# Editing a minibinder against enoyl-CoA hydratase

The target is enoyl-CoA hydratase, an enzyme of fatty acid breakdown. Its site is a largely hydrophobic surface of helices and loops around an exposed strand, which an 86-residue minibinder meets with a helix, two strands and their loops.

Target sequence: MSDEDVKRNIYKIGEIFTMVDQLPQPTIAAINGFAFGGGMELALACDFRVAAAGTQMGLTETSLAIIPGAGGTQRLPRLIGQAKALELILTARRLKAEEALEYGLITAVVKKESLLDECMKFADMMLANGPVALQQAKYAVKQGMNADLQTGLQIERKAYEVTIPTEDRLEALAAFGEKRKPNFKGK

Starting binder: MASLRINFNFEGLSAEERLERLREEREELREFLEENSEFSRDTIIIIPVESLGREGLDDNIRVQVILYNPDGEQELPPVIEDEEEE

Co-folded model of the target and the binder:
Amino acid sequence: MSDEDVKRNIYKIGEIFTMVDQLPQPTIAAINGFAFGGGMELALACDFRVAAAGTQMGLTETSLAIIPGAGGTQRLPRLIGQAKALELILTARRLKAEEALEYGLITAVVKKESLLDECMKFADMMLANGPVALQQAKYAVKQGMNADLQTGLQIERKAYEVTIPTEDRLEALAAFGEKRKPNFKGK
Amino acid sequence: MASLRINFNFEGLSAEERLERLREEREELREFLEENSEFSRDTIIIIPVESLGREGLDDNIRVQVILYNPDGEQELPPVIEDEEEE
């Protein structure tokens, strides 16, 4: 493979992970078995990570005399801080699921046989809320974090304004007044 | 419940074959998301990820993209066990 072929390969992988990162829907990576290199970088492009007990994960590319080339050097430190990210990347070491939880890399460790069920339970908690509000809140948090606070507050304001004309906002008010659960329709 | 399977398995592929495979996977993902955009607002996306290599050095990654939505009765997609096809 020529140097140019290697570049095109990694750029295309990065584009795919950027597509995942830019999804408006909340995303949950369900990590089963091992997640190293590109598998870990894909998981980092998701909003949440849930791991089965007994998994290991890491960014091991420096052991091959390369670096994480599809977002790992950028997403990992933004998630767990610079020092822990450098430790993992520069040592190429593997984290056990419990260490990953302690580092803040994952949100939960669950039994292997329950992994998808636990992800679906977490998804159900989000789905109990207004779908437009979920996507706008995710947008405001993620895009706001890419800017200074003042710009981020402007982003939040615009995201909030998207929810104002929705039928779901009016349904929530009606349901509250009637002491019942709202029936959200995503509009 | 809609799902898309993506296999990042490049064993035995030439550089040209890897690039073509990546273009196909990117286009398939784009089409899948566009075809299902009408349901996007009440959907959570679950992405099972597994590196299939030993000892953590791997260019073989199994991925599934699941559009999970609140249809009352929900069935999990079948567990995908996938063998590389010739």

Structures and outcomes are computational: a model, not an assay, decides each verdict. Each trial edits the baseline, the best design so far.

## Trial 1

Are F to I at position 8 and S to R at position 51 deleterious to binding?

Prediction: Yes, deleterious. Binder loop residue 8 loses its contact with target I16. On the binder's pairing strand, S51 hydrogen-bonds to the backbone of target F34 and F36, whereas arginine only grazes F34. Either loss could matter.

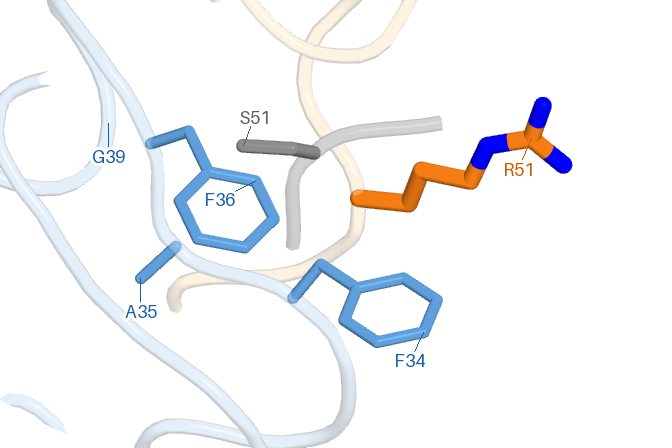
S51R beside target F34, A35, F36 and G39, with the old side chain gray, the new orange and target residues blue. These views use one predicted model apiece and draw its polar contacts as dashes; the text follows the consensus of the predictions, so the two can differ.

## Trial 2

Does S to N at position 40 gain or lose affinity?

Prediction: It gains substantially, becoming the baseline. The backbone of binder loop residue S40 bonds to target Q25 and Q135, yet asparagine makes no steady contact here. The contacts leave the gain unexplained.

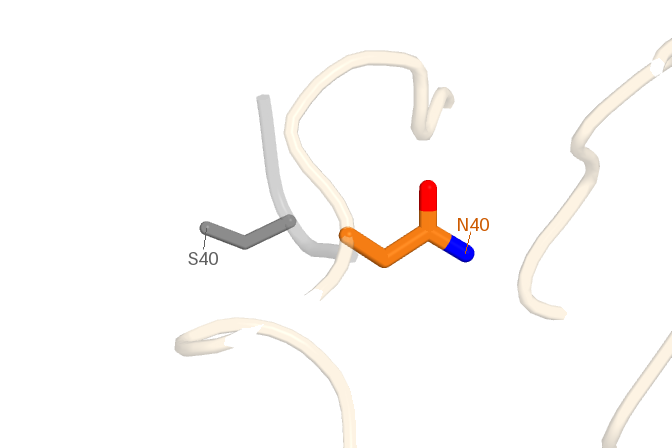
S40N, with the old binder laid onto the new pose and no target residue close enough to draw.

## Trial 3

Are L to I at position 22 and S to T at position 51 better, worse or a tie?

Prediction: Better, and both carry forward. Binder helix residue 22 still lies against target N9, K12 and I13. Threonine keeps serine's hydrogen bonds and adds contact with target A35, plausibly through its extra methyl. Neither edit is isolated.

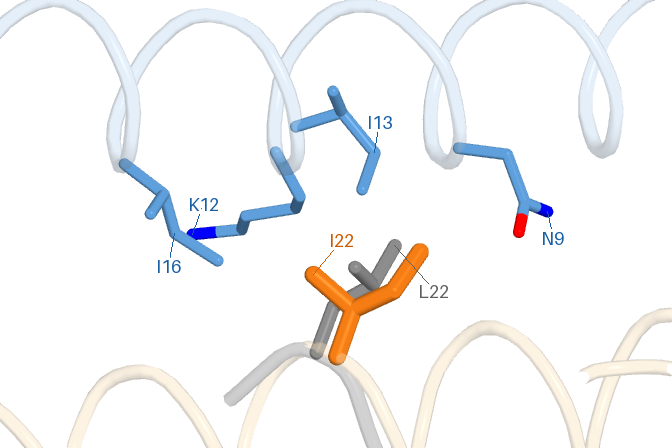
L22I beside target N9, K12, I13 and I16.

## Trial 4

What happens to affinity with L to F at position 19?

Prediction: It falls. Binder helix residue L19 rests against target R8, N9 and K12; phenylalanine trades K12 for D5. A flat ring may fit these polar side chains less well.

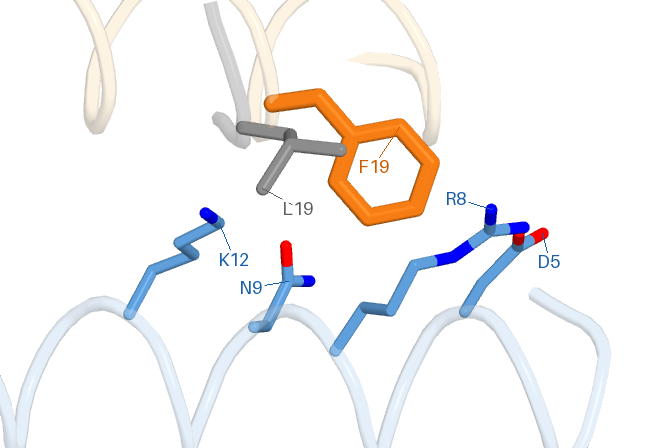
L19F beside target D5, R8, N9 and K12.

## Trial 5

Do R to I at position 30 and I to M at position 47 harm binding?

Prediction: Yes, severely. Binder helix residue 30 now sits more firmly on target M19, and strand residue 47 adds target L42 to V20 and C46. However, binder V49 loses its backbone bond to target N32, suggesting disturbed strand pairing.

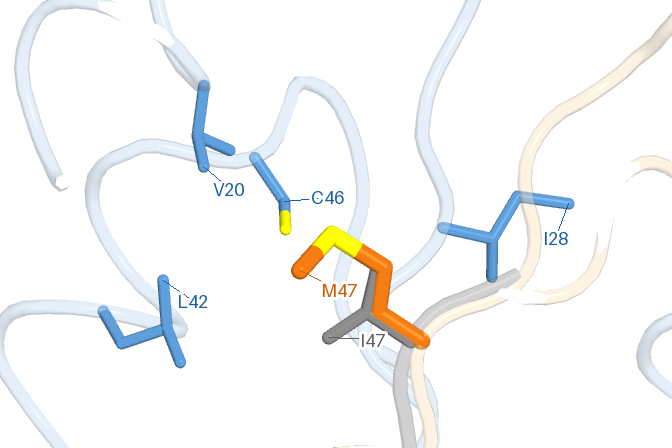
I47M beside target V20, I28, L42 and C46.

## Trial 6

Does A to L at position 15 gain or lose affinity?

Prediction: It loses heavily. Binder helix residue A15 nestles against target M1 and D5, while leucine merely brushes M1. The larger side chain probably cannot fit this close approach.

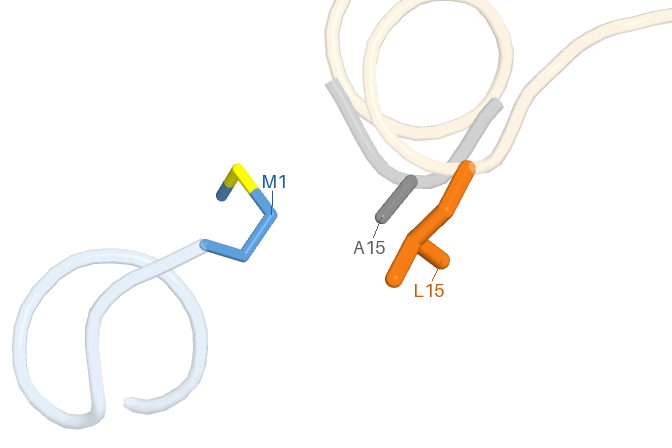
A15L beside target M1, with the old binder laid onto the new pose.

## Trial 7

How would you tag I to V at position 46: better, worse or tie?

Prediction: Much worse. Binder strand residue I46 meets target C119 and M120. With valine the pose shifts, and it touches target L42 and C46 instead. One extra carbon apparently helps seat the strand.

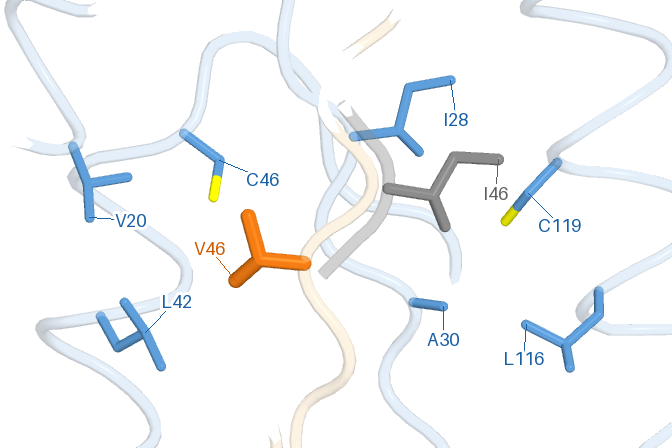
I46V among target V20, I28, A30, L42, C46, L116 and C119.

## Trial 8

What happens to affinity with I to V at position 47 and D to E at position 58?

Prediction: It falls sharply. Valine keeps the strand pairing but no longer reaches target V20. Binder loop residue D58 bonds to the backbone of target G38, a link the longer glutamate loses. Side-chain length may matter at either position.

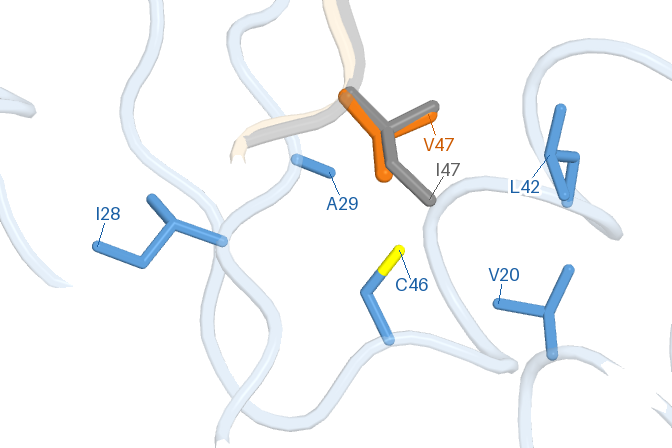
I47V beside target V20, I28, A29, L42 and C46.

## Trial 9

Are I to G at position 44 and T to E at position 51 deleterious?

Prediction: Yes, strongly, and no reliable pose emerges. Binder strand residue I44 fills a hydrophobic patch of target P26, I28, A123, M126 and L127, which glycine cannot do. Glutamate also replaces threonine's hydroxyl with a charge, so blame remains uncertain.

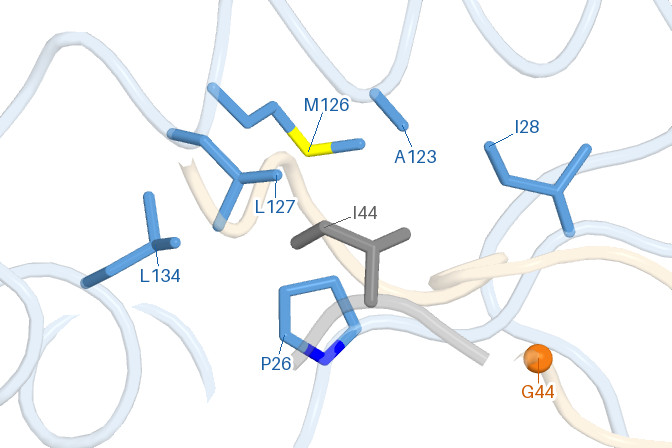
I44G laid onto the earlier pose, beside target P26, I28, A123, M126, L127 and L134.

## Trial 10

Do I to F at position 47 and E to Y at position 55 gain or lose affinity?

Prediction: They lose considerably. Phenylalanine adds contacts with target L23 and T27, but binder loop residue 55 gives up its salt bridge to target R94. Several helix contacts also change, perhaps because the ring crowds the interface.

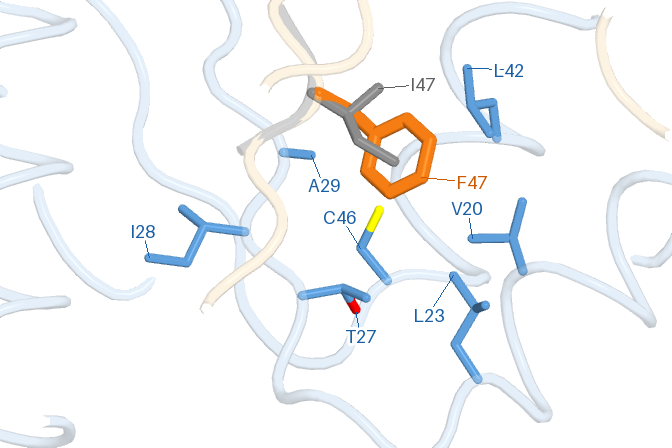
I47F among target V20, L23, T27, I28, A29, L42 and C46.

## Trial 11

Are R to K at position 26 and I to V at position 45 better, worse or a tie?

Prediction: Better, and both join the baseline. On the binder helix, lysine keeps the salt bridge to target E15 and adds contact with M19, despite approaching the positive K12. Valine, which suits strands, preserves contacts with target L23, Q25 and T27 and backbone bonds to P26 and I28. Either edit could deserve the credit.

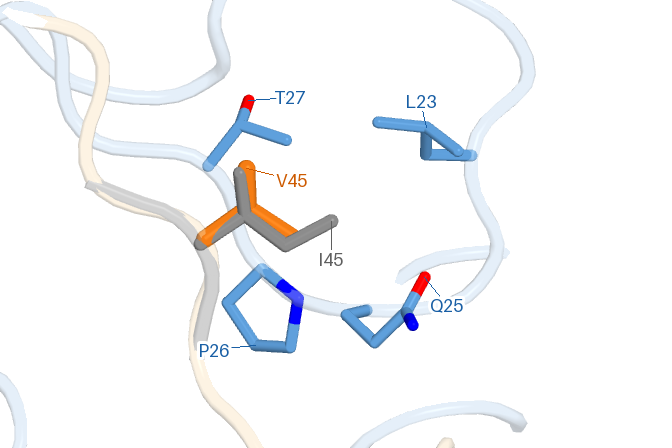
I45V beside target L23, Q25, P26 and T27.

## Trial 12

What happens to affinity with L to F at position 19 and N to G at position 40?

Prediction: It drops steeply. Phenylalanine this time retains target R8, N9 and K12. In this baseline, binder N40 hydrogen-bonds to target Q25 and Q135; glycine loses both bonds and may loosen the loop. Since the position 19 edit fares worse alone in trial 4, both may contribute.

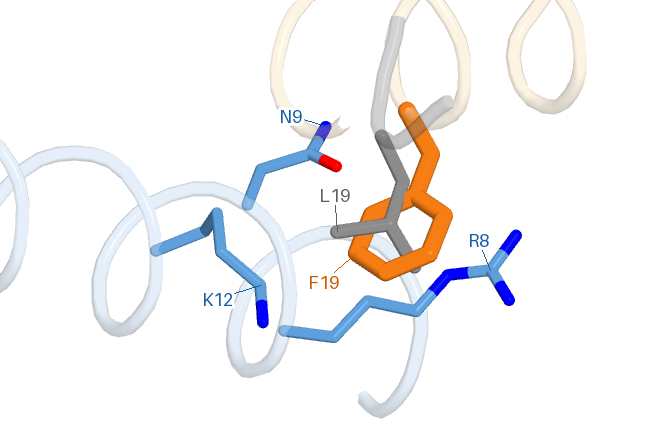
L19F beside target R8, N9 and K12.

## Trial 13

Do L to F at position 33 and T to I at position 51 harm binding?

Prediction: Yes, greatly. Binder helix residue 33 touches target L23 either way. Isoleucine contacts target A35, F36 and G39 but loses the hydrogen bond to the F36 backbone. The missing hydroxyl is a plausible cause, though not an isolated one.

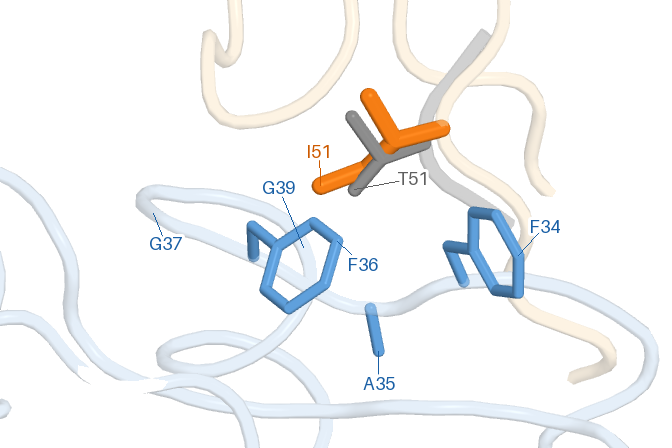
T51I beside target F34, A35, F36, G37 and G39.

## Trial 14

Do I to L at position 47 and T to I at position 51 gain or lose affinity?

Prediction: They lose badly, leaving no dependable pose. Leucine moves the side-chain branch that faces target V20 and C46, while position 51 again lacks its hydroxyl. Either might unsettle the strand.

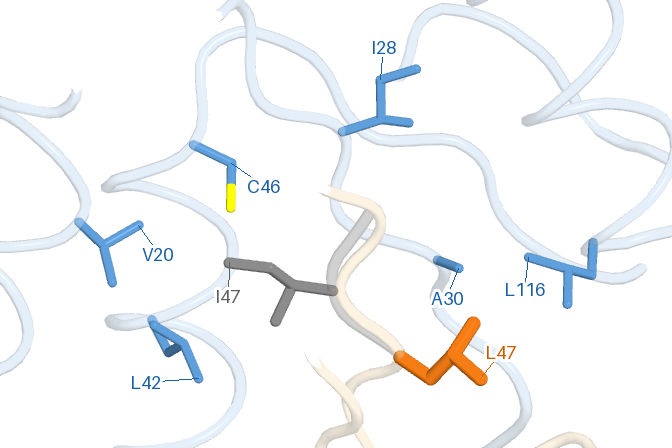
I47L laid onto the earlier pose, among target V20, I28, A30, L42, C46 and L116.

## Trial 15

How would you tag R to M at position 41 with V to W at position 45?

Prediction: Much worse, with no settled pose. Binder loop residue R41 touches target V132 and bonds to the G186 backbone, a bond methionine's side chain cannot donate. Tryptophan may also overfill valine's place beside target L23, Q25 and T27.

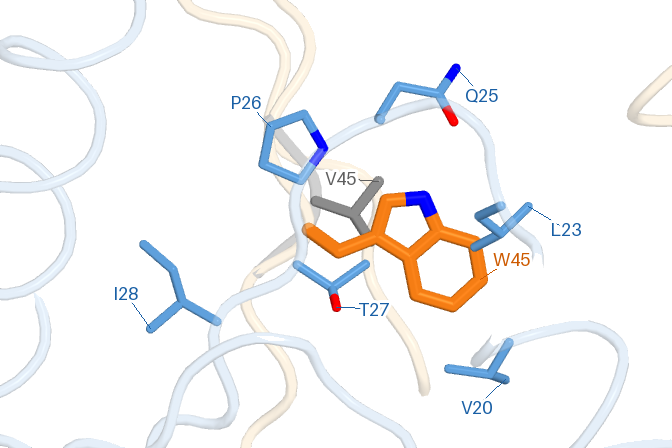
V45W beside target V20, L23, Q25, P26, T27 and I28.

## Trial 16

What happens to affinity with E to L at position 50?

Prediction: It falls markedly. Both side chains touch target G33 from the binder strand. Farther away, binder L19 loses target N9 and binder R23 loses target K12, but the local contacts offer no explanation.

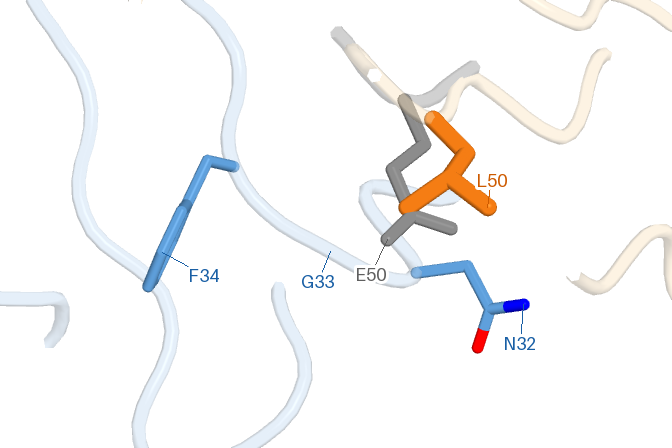
E50L beside target N32, G33 and F34.

## What the target wants

The best design carries the edits from trials 2, 3 and 11, and is predicted to bind far better than the start.

Final binder: MASLRINFNFEGLSAEERLERIREEKEELREFLEENSEFNRDTIVIIPVETLGREGLDDNIRVQVILYNPDGEQELPPVIEDEEEE

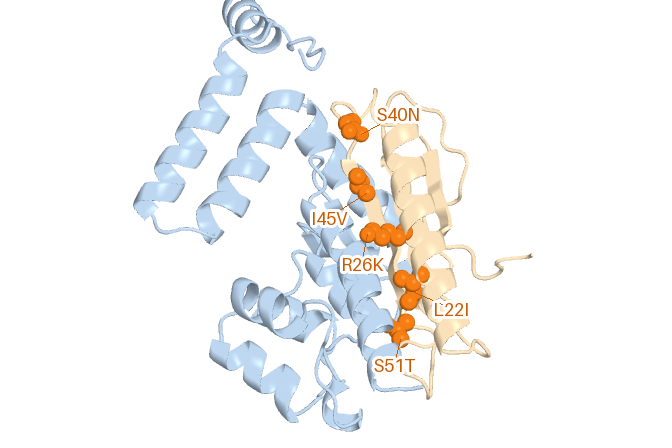
The final complex, with the target pale blue, the binder pale orange and changed side chains as orange spheres.

The predictions favor a binder strand paired with the target's backbone from P26 to F34, carrying closely fitted aliphatic side chains: I44, V45, I46 and I47. Binder T51 supplies a small hydroxyl-bearing side chain near target F36, with E50 preferred to leucine next door. On the binder helix, they favor small A15, aliphatic L19 and I22, and positive K26 facing target E15. In the loops, they favor N40 and are consistent with keeping polar R41, E55 and D58.

The predictions argue against enlarging binder position 15, putting phenylalanine at 19 or shortening 46. They also discourage replacing I47 or removing the hydroxyl at 51, although those edits only appear in pairs. Fit and preserved hydrogen bonds seem to count for more than added hydrophobic bulk.